Nanobody optimization against an Alteromonadales chloramphenicol O-acetyltransferase

The target was chloramphenicol O-acetyltransferase from Alteromonadales, possibly a single domain of it; enzymes of this family inactivate the antibiotic chloramphenicol by acetylating it. All structures and binding outcomes described here were computed from predicted interfaces, and none has been measured.

Target sequence: MKKIELSSWHRKEHFEFYTSFKQPFFNVCGTVDVTKPLNYCKENQLSFFICSLFLLGYTANQIEPFRLRINNNEVDIHDELEISCTVLNNDESFSFCEFGGCKNFDIFYQRATQQLAQVKNGYKSLTSSNNIDNKIFCSVLPWLHFTSFSHAQKQDEHDSVPRIVMGKYKKNHNEIAMPVSVEVHHALVDGLHVGQYFEKLQQNFDDFFDQ

The site combined a helical stretch, Phe105 to Gln114, with a second helical patch at Tyr40 and Asn44 and nearby loop residues Asn104, Gln45, Leu46 and Gln211. It was mostly polar, with one acidic residue, Asp106, near its middle, and greasy or aromatic surface at Leu46, Ile107 and Tyr109.

The binder was a nanobody, numbered here sequentially along the chain rather than by an antibody scheme.

Starting binder sequence: QVQLQESGGGLVQAGGSLRLSCAASGSISRFFKSGWYRQAPGKEREFVAGITLGRTREYADSVKGRFTISRDNAKNTVYLQMNSLKPEDTAVYYCAVVDLDSATSLTFGADSMQYWGQGTQVTVSS

This is the structural model for those sequences.
Amino acid sequence: MKKIELSSWHRKEHFEFYTSFKQPFFNVCGTVDVTKPLNYCKENQLSFFICSLFLLGYTANQIEPFRLRINNNEVDIHDELEISCTVLNNDESFSFCEFGGCKNFDIFYQRATQQLAQVKNGYKSLTSSNNIDNKIFCSVLPWLHFTSFSHAQKQDEHDSVPRIVMGKYKKNHNEIAMPVSVEVHHALVDGLHVGQYFEKLQQNFDDFFDQ
Amino acid sequence: QVQLQESGGGLVQAGGSLRLSCAASGSISRFFKSGWYRQAPGKEREFVAGITLGRTREYADSVKGRFTISRDNAKNTVYLQMNSLKPEDTAVYYCAVVDLDSATSLTFGADSMQYWGQGTQVTVSS
């Protein structure tokens, strides 16, 4: 983990401006064509849920602003982000499931499979690990093909963790589209970076499993 | 419990091709990594090719460009396509896999593999 040198950072003034906001997070919703990875998962007996989560985090790792975190008025850069995802329990409550690092697909898939098995066996976790700085918080809203999203958030001046939500995919003619909500801290991330995220996300959804 | 059965070995002239298959039973589409290894008489077993669940592939330098590893998760099978065969490729070829549930590294050292097949002979004549 490294730190940004604020005195030489071109976003220093923007950082100071947005950290004064009561609600510094902003949200952008878009769609991703999931036709290719959905077919790949069906043909290879892989979980589309796990594969999609990996791609969300893998893409975020490729975009430096998504790896920045606020820590006591400083900015840390994390090398590898970790996925924490809410999973629906049998009693319709939620547990946090820690899927770990998102740079290597094989390791991620193995860990995710193990963590999901633990939740199915009744293990519940209401909090992630003590170190949440390198997290991305993910959720699935599988009942709705949303076009916009708003999430209740506690106002916490120390929280700069991105939130990414996947919705219900829907077939339109020859394509299958899935809505994705990206919610990020504006002191660290601009609309340009979210645009880059969606562009790279589509590339990864199309190409990651072709190779 | 996983059992592995190799097939496709045999005698071939130099420059020829063979396709080895390794069929697994007992654990379907749960392999974390799979590999091919070979052992010539009087030599140590050596790594030939490996493939992960996500289809990242590795090859020994001696076979790069000539051999291709692949997997078919629906058939629970790993393949080794061997082209441009040379007499020095003559060996017993072994398939090995690691279960998805096992903790392991992404390396393909023989000591990191969990289940092994019985081997199939490949003989390349000059």

In the starting model, CDR2 centred on target Asp106: Thr52 hydrogen-bonded to it and lay against it, while Leu53 and Gly54 reached it through their backbones. Leu53 also covered target Leu46 and Tyr109, and Arg55 met Tyr40 and Asn44. Framework Asn73 bonded to Asn44. In CDR1, Phe32 rested on Asp106 and Gln110. In CDR3, Leu100 sat on Tyr109 and Gln110, with a backbone hydrogen bond to Gln110, and Leu106 covered Ile107.

The first mutant combined G54L in CDR2 with D99N and D101S in CDR3. Gly54 made its backbone hydrogen bond to target Asp106, Asp99 had no lasting contact, and Asp101 only grazed Gln110 and Gln114. With these mutations, binding to the target was predicted to go down sharply. The model no longer placed the binder reliably, so the new contacts could not be read. A bulky leucine in place of glycine may have crowded Asp106, but the three mutations were not separated.

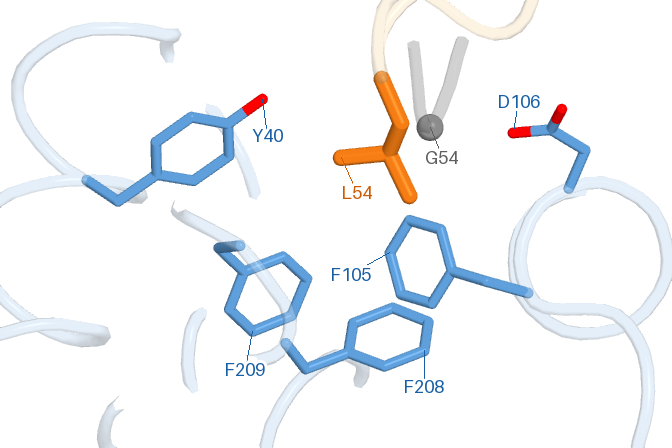
Close-up of G54L, with the old side chain in gray, the new one in orange and target residues including Tyr40, Phe105 and Asp106 in blue. Only one of the repeated predictions is pictured each time, with dashes for its possible hydrogen bonds; the description keeps to bonds found in a majority of the models.

The next mutant carried S29T in CDR1 and D101N and L106F in CDR3. Ser29 touched nothing steadily, Asp101 made marginal contact with Gln110 and Gln114, and Leu106 covered target Ile107. Given these mutations, the model expected strongly diminished binding. The binder again had no dependable placement. Phenylalanine is larger than leucine and may have fitted poorly beside Ile107, though the blame could not be assigned to it alone.

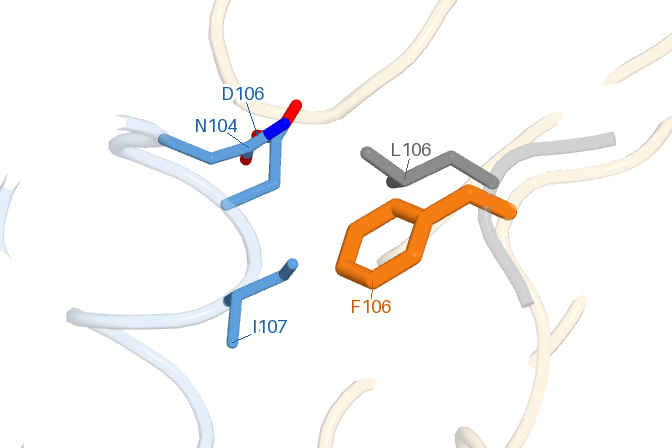
Close-up of L106F beside target residues Asn104, Asp106 and Ile107.

F32L, L53I and L106M then exchanged one hydrophobic side chain for another at three contact positions: Phe32 on Asp106 and Gln110, Leu53 on Leu46 and Tyr109, and Leu106 on Ile107. For this variant, the predicted strength of binding persisted, about level with the parent sequence, which was kept. Leu32 held Gln110 but not Asp106; Ile53 held Leu46 and Tyr109 but lost its backbone bond to Asp106; Met106 moved from Ile107 to Asp106. Elsewhere, Leu100 gained Thr113 and lost its backbone bond to Gln110. The preserved hydrophobic character probably helped these gains and losses balance.

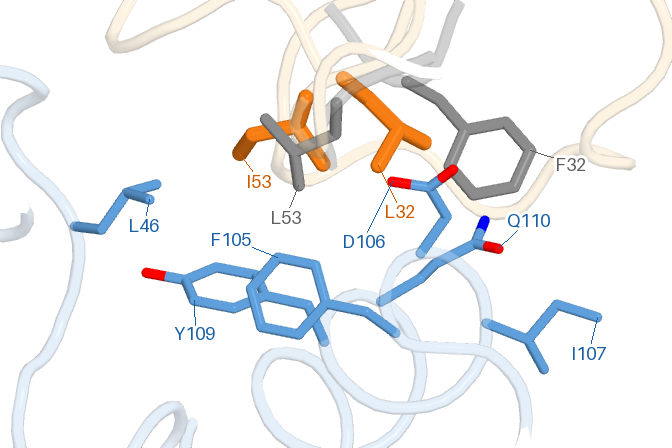
Close-up of L53I and F32L with target residues including Leu46, Asp106, Tyr109 and Gln110.

R30Q was a single mutation in CDR1, where Arg30 had no steady partner on the target. Set against the parent sequence, the mutant's predicted binding was found to be superior, and it became the new parent. Gln30 hydrogen-bonded to the backbone of target Gln45, while Asn73 switched from the side chain of Asn44 to its backbone. The likely benefit was a shorter, uncharged polar group that found a partner where arginine had none.

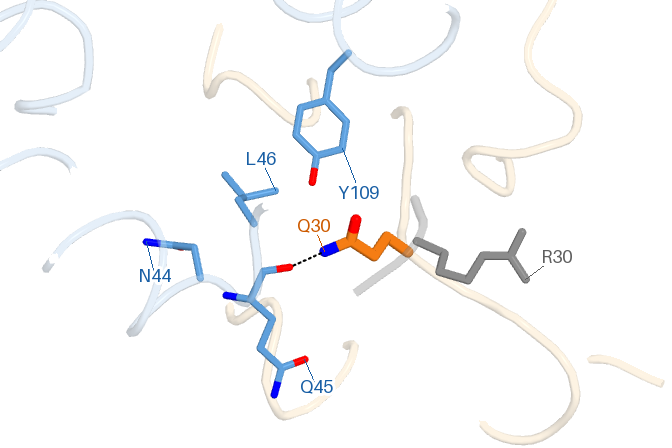
Close-up of R30Q near target residues Asn44, Gln45, Leu46 and Tyr109.

Three CDR2 mutations came next: L53V, G54W and T56R. Leu53 covered Leu46 and Tyr109, both Leu53 and Gly54 made backbone bonds to Asp106, and Thr56 just brushed that same aspartate. The verdict was a large predicted reduction in binding. No trustworthy arrangement emerged. Arginine's charge should in principle have suited Asp106, so charge did not account for the loss; the great bulk of tryptophan at position 54 was one possible cause among the three.

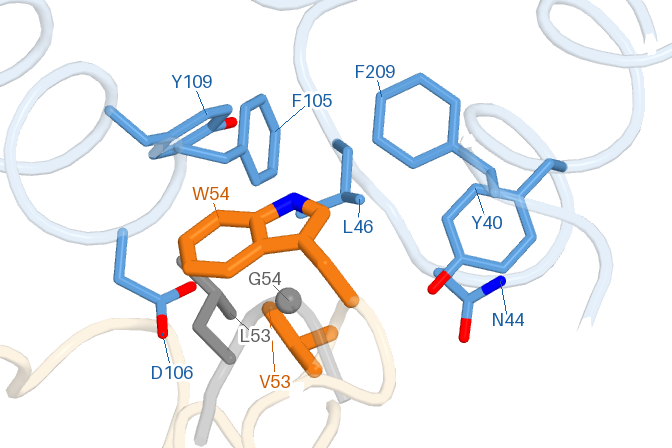
Close-up of G54W and L53V with target residues including Leu46, Asp106 and Tyr109.

F32L and L53V were then joined by L100A. In the parent sequence, Phe32 lay on Asp106 and Gln110, Leu53 on Leu46 and Tyr109, and Leu100 on Tyr109 and Gln110. Introduced together, these mutations produced a large predicted loss in binding. Here the interface could still be read: Leu32 kept only Gln110, Val53 had shifted to Asp106, and Ala100 merely grazed Thr113. New hydrogen bonds from Thr56 to Asp106 and from the Ser102 backbone to Gln114 did not compensate. The shared theme was lost hydrophobic cover, probably because the side chains were smaller.

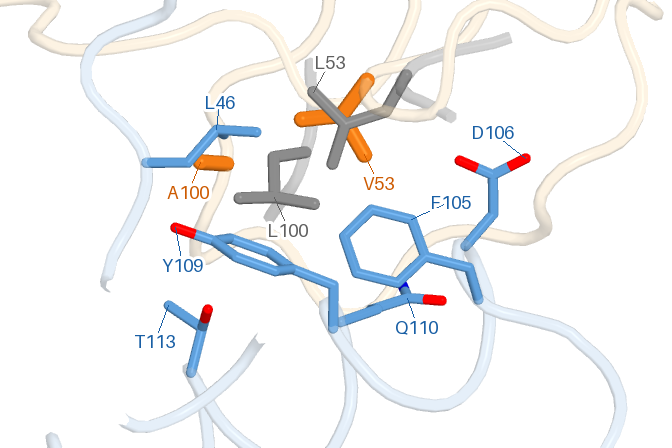
Close-up of L53V and L100A with target residues including Leu46, Asp106, Tyr109 and Thr113.

R57Y tested the far end of CDR2, where Arg57 made slight contact with target Gln211. With this mutation alone, binding to the target was predicted to go down, plainly though not drastically. Tyr57 had no steady contact at all. Tyrosine lacks arginine's length and charge, which may be why Gln211 was lost, although so slight a contact explained the drop only in part.

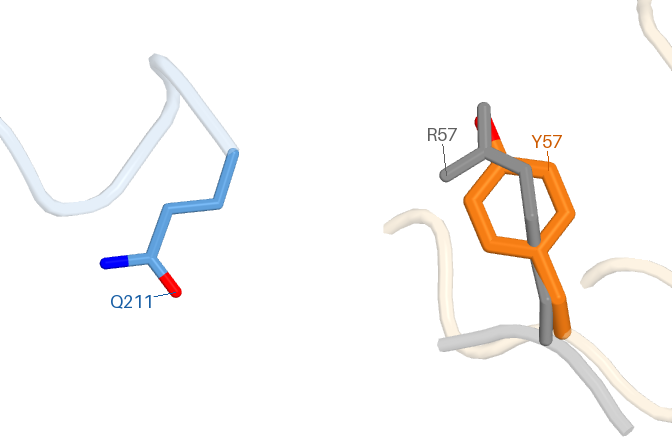
Close-up of R57Y near target residue Gln211.

L100Y changed only the CDR3 leucine that covered Tyr109 and Gln110 and bonded to Gln110 through its backbone. Given this mutation, the model expected severely diminished binding. It also lost confidence in how the binder sat. As a single change, this one could be blamed directly: tyrosine's larger ring and added hydroxyl probably did not suit the space leucine had filled.

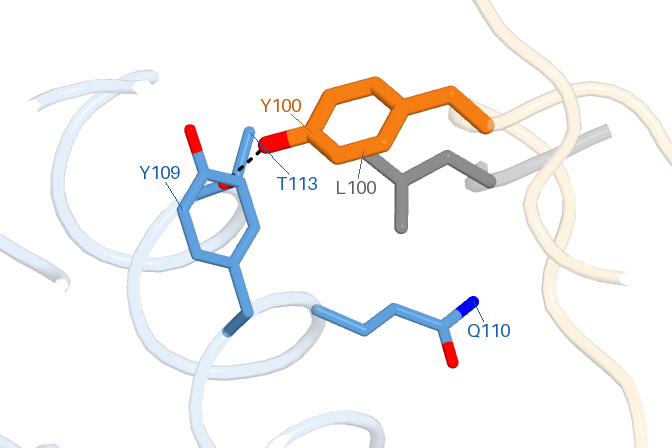
Close-up of L100Y with target residues Tyr109, Gln110 and Thr113.

T52G, L53Y and D101S came together. Thr52 hydrogen-bonded to Asp106 and lay against it, Leu53 covered Leu46 and Tyr109, and Asp101 had marginal contact with Gln110 and Gln114. For this variant, the predicted strength of binding shrank greatly, with no usable model of the new contacts. Glycine has no side chain with which to replace threonine's hydrogen bond, a likely contributor, but the other two mutations may have mattered as well.

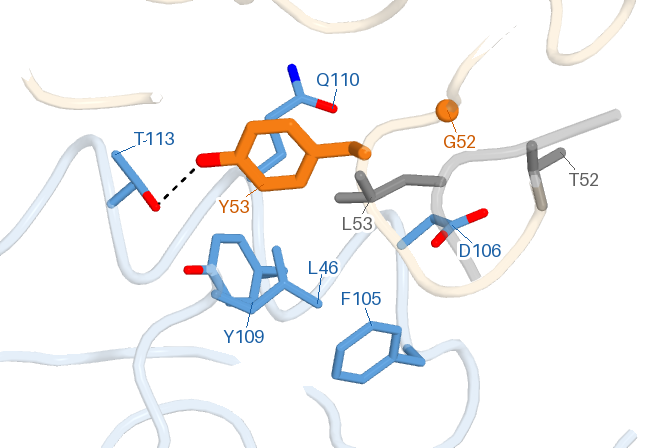
Close-up of L53Y and T52G with target residues including Leu46, Asp106 and Tyr109.

F32Y, T52S and L100F were all conservative on paper. Phe32 rested on Asp106 and Gln110, Thr52 bonded to Asp106, and Leu100 covered Tyr109 and Gln110. Set against the parent sequence, the mutant was predicted to be far inferior in binding, and its pose could not be trusted. Phenylalanine at 100 was again a large ring in leucine's place, which may have been the problem, but the trio left this unproven.

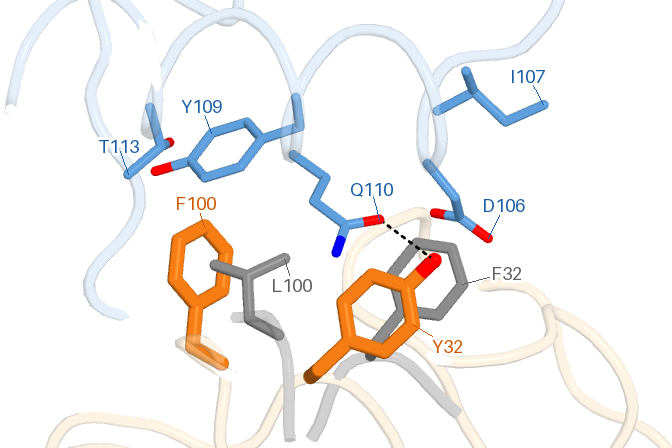
Close-up of L100F and F32Y with target residues including Asp106, Tyr109, Gln110 and Thr113.

F31I, F32W and L100I followed. Phe31 had no steady contact, Phe32 lay on Asp106 and Gln110, and Leu100 lay on Tyr109 and Gln110. The verdict was improved predicted binding, and this mutant became the parent sequence. Trp32 kept both neighbors and added a side-chain hydrogen bond to the backbone of Asp106. Ile100 gave up the backbone bond to Gln110 but extended its cover to Thr113, and Ala103 came to rest on Gln110. Ile31 still touched nothing. Tryptophan's larger ring, which can also hydrogen-bond, probably helped, though the share due to each mutation was unknown.

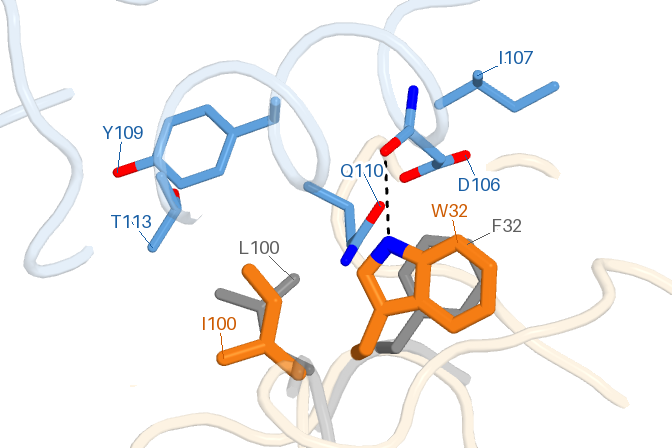
Close-up of L100I and F32W with target residues including Asp106, Tyr109, Gln110 and Thr113.

L53F, A103V and L106M altered three hydrophobic contacts: Leu53 with Leu46 and Tyr109, Ala103 with Gln110, and Leu106 with Asp106 and Ile107. Introduced into the parent sequence, they produced a heavy predicted loss in binding. The binder's position became uncertain. L106M had earlier been part of a mutant that held level, so the larger side chains at 53 and 103 were the likelier suspects.

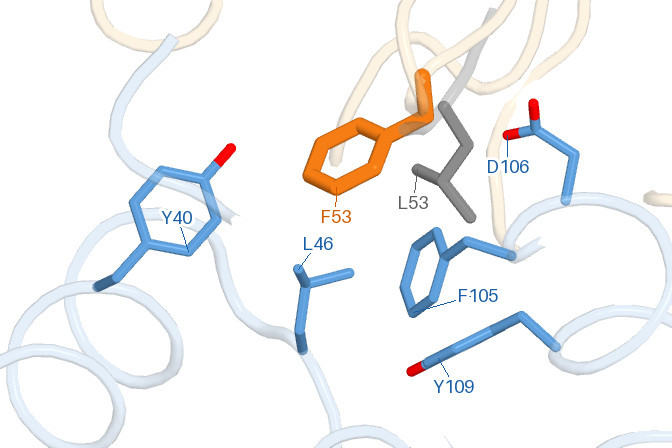
Close-up of L53F with target residues including Tyr40, Leu46, Asp106 and Tyr109.

T52D, G54R and R57E rearranged charge across CDR2. Thr52 and Gly54 both hydrogen-bonded to Asp106, the latter through its backbone, and Arg57 brushed Gln211. With these mutations, binding to the target was predicted to go down steeply, without a reliable pose. A second aspartate facing Asp106 would be expected to repel it, and that may have outweighed any attraction from Arg54.

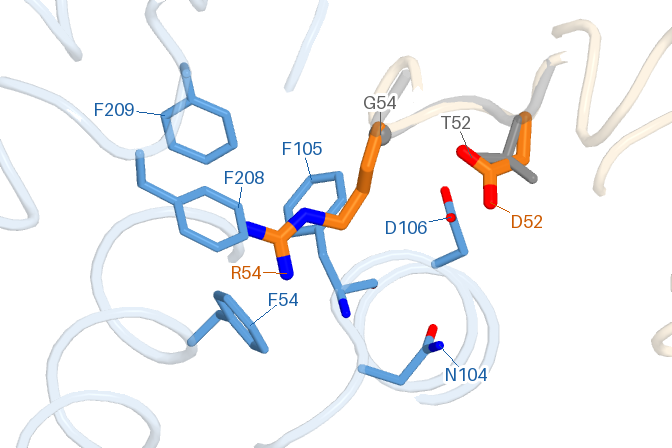
Close-up of G54R and T52D, with the variant laid onto the earlier design's pose near target residues including Asn104, Phe105 and Asp106.

T52K, L53Y and A103H put larger side chains where Thr52 met Asp106, Leu53 met Leu46 and Tyr109, and Ala103 met Gln110. Given these mutations, the model expected much diminished binding and offered no firm placement. Lysine's positive charge opposite Asp106 did not rescue the mutant, so added size was a plausible common fault.

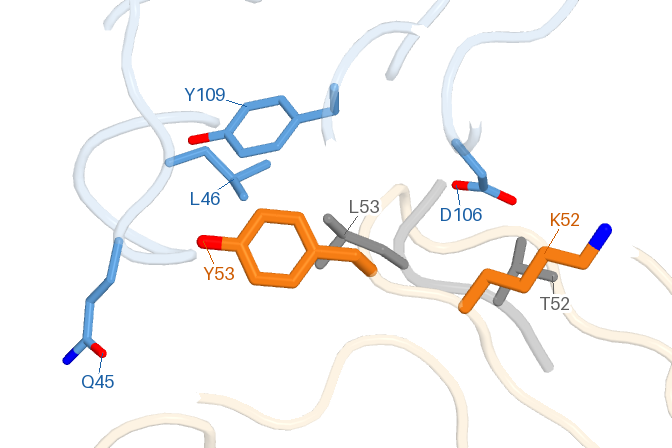
Close-up of L53Y and T52K with target residues Gln45, Leu46, Asp106 and Tyr109.

K33M, D101T and S105T involved one CDR1 and two CDR3 residues, none of which had a steady contact in the parent sequence. For this variant, the predicted strength of binding grew, and it became the new parent. Yet Met33 and Thr105 still touched nothing steadily, and Thr101 only skimmed Gln114. The contacts did not explain the gain.

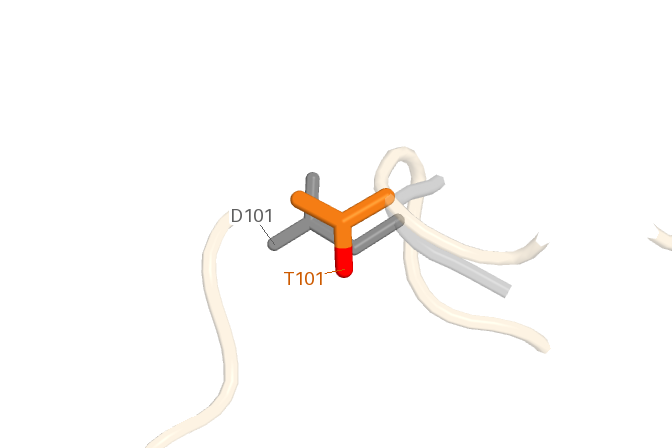
Close-up of D101T, with no target residue close enough to be drawn.

T52N isolated the threonine that bonded to Asp106 and lay against it. Set against the parent sequence, the mutant's predicted binding was found to be far inferior, and the pose was lost. Asparagine is also polar, so polarity alone was evidently not enough; its somewhat larger side chain may have fitted poorly.

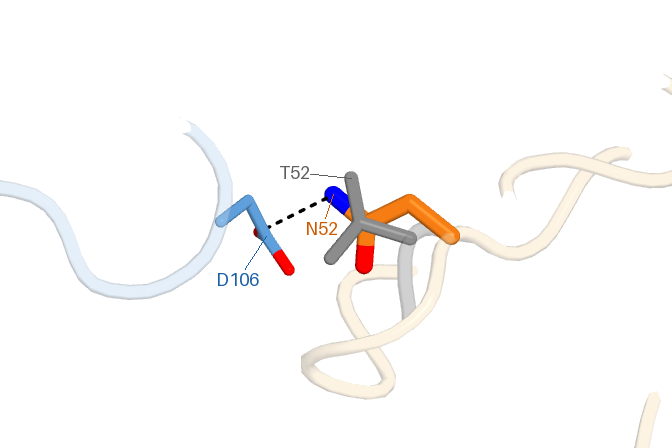
Close-up of T52N beside target residue Asp106.

W32Q, G54Y and T56K came together. Trp32 lay on Asp106 and Gln110 and bonded to the Asp106 backbone, Gly54 bonded to Asp106 through its own backbone, and Thr56 made faint contact there. The verdict was a large predicted reduction in binding, again with no dependable pose. Losing the broad aromatic surface at 32 and adding bulk at 54 were both plausible causes.

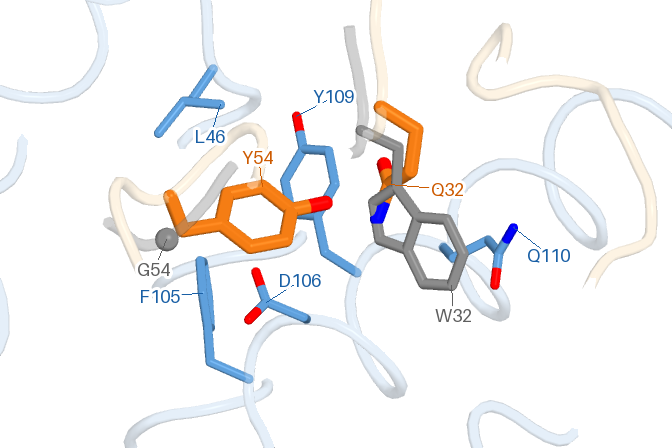
Close-up of G54Y and W32Q with target residues including Leu46, Asp106, Tyr109 and Gln110.

The best design was therefore the mutant that added K33M, D101T and S105T to the earlier R30Q, F31I, F32W and L100I. Its binding was predicted to be far better than that of the starting sequence, with a confident interface. In the final model, Arg57 hydrogen-bonded to Gln211, and the Ser102 backbone to Gln110 and Gln114.

Final binder sequence: QVQLQESGGGLVQAGGSLRLSCAASGSISQIWMSGWYRQAPGKEREFVAGITLGRTREYADSVKGRFTISRDNAKNTVYLQMNSLKPEDTAVYYCAVVDITSATTLTFGADSMQYWGQGTQVTVSS

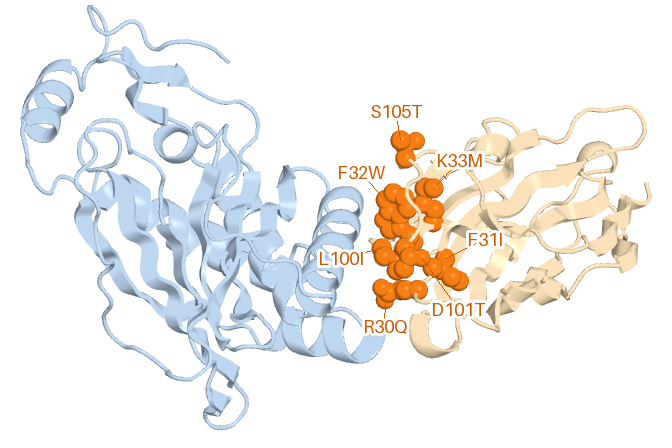
The whole final complex, with the target in pale blue, the binder in pale orange and the side chains that differ from the start as orange spheres.

For this target, the predictions favored a CDR2 built closely around Asp106. Threonine at 52 was the firmest requirement: asparagine failed alone, and glycine, serine, aspartate and lysine failed in combinations. Glycine at 54 looked similarly important, since every larger replacement accompanied a large predicted loss, though never by itself. Position 53 favored leucine over Leu46 and Tyr109; isoleucine was tolerated in one combination, while valine, phenylalanine and tyrosine appeared only in mutants that fared much worse. Arg57 was worth keeping near Gln211.

Around the helix, position 100 favored a branched aliphatic side chain, leucine or isoleucine. Tyrosine there was harmful alone, and phenylalanine and alanine appeared in poor combinations. Position 32 favored a broad aromatic, with tryptophan in the best design, although leucine was once tolerated. Leucine at 106 was a sound choice; methionine gave mixed results, always in company. At 30, glutamine was clearly preferred to arginine, probably for its bond to the Gln45 backbone. The gain from the changes at 33, 101 and 105 was best treated as a package without a known cause. The main things to avoid were bulk at 52 or 54, large rings at 100, and the assumption that a positive charge near Asp106 would be enough to help.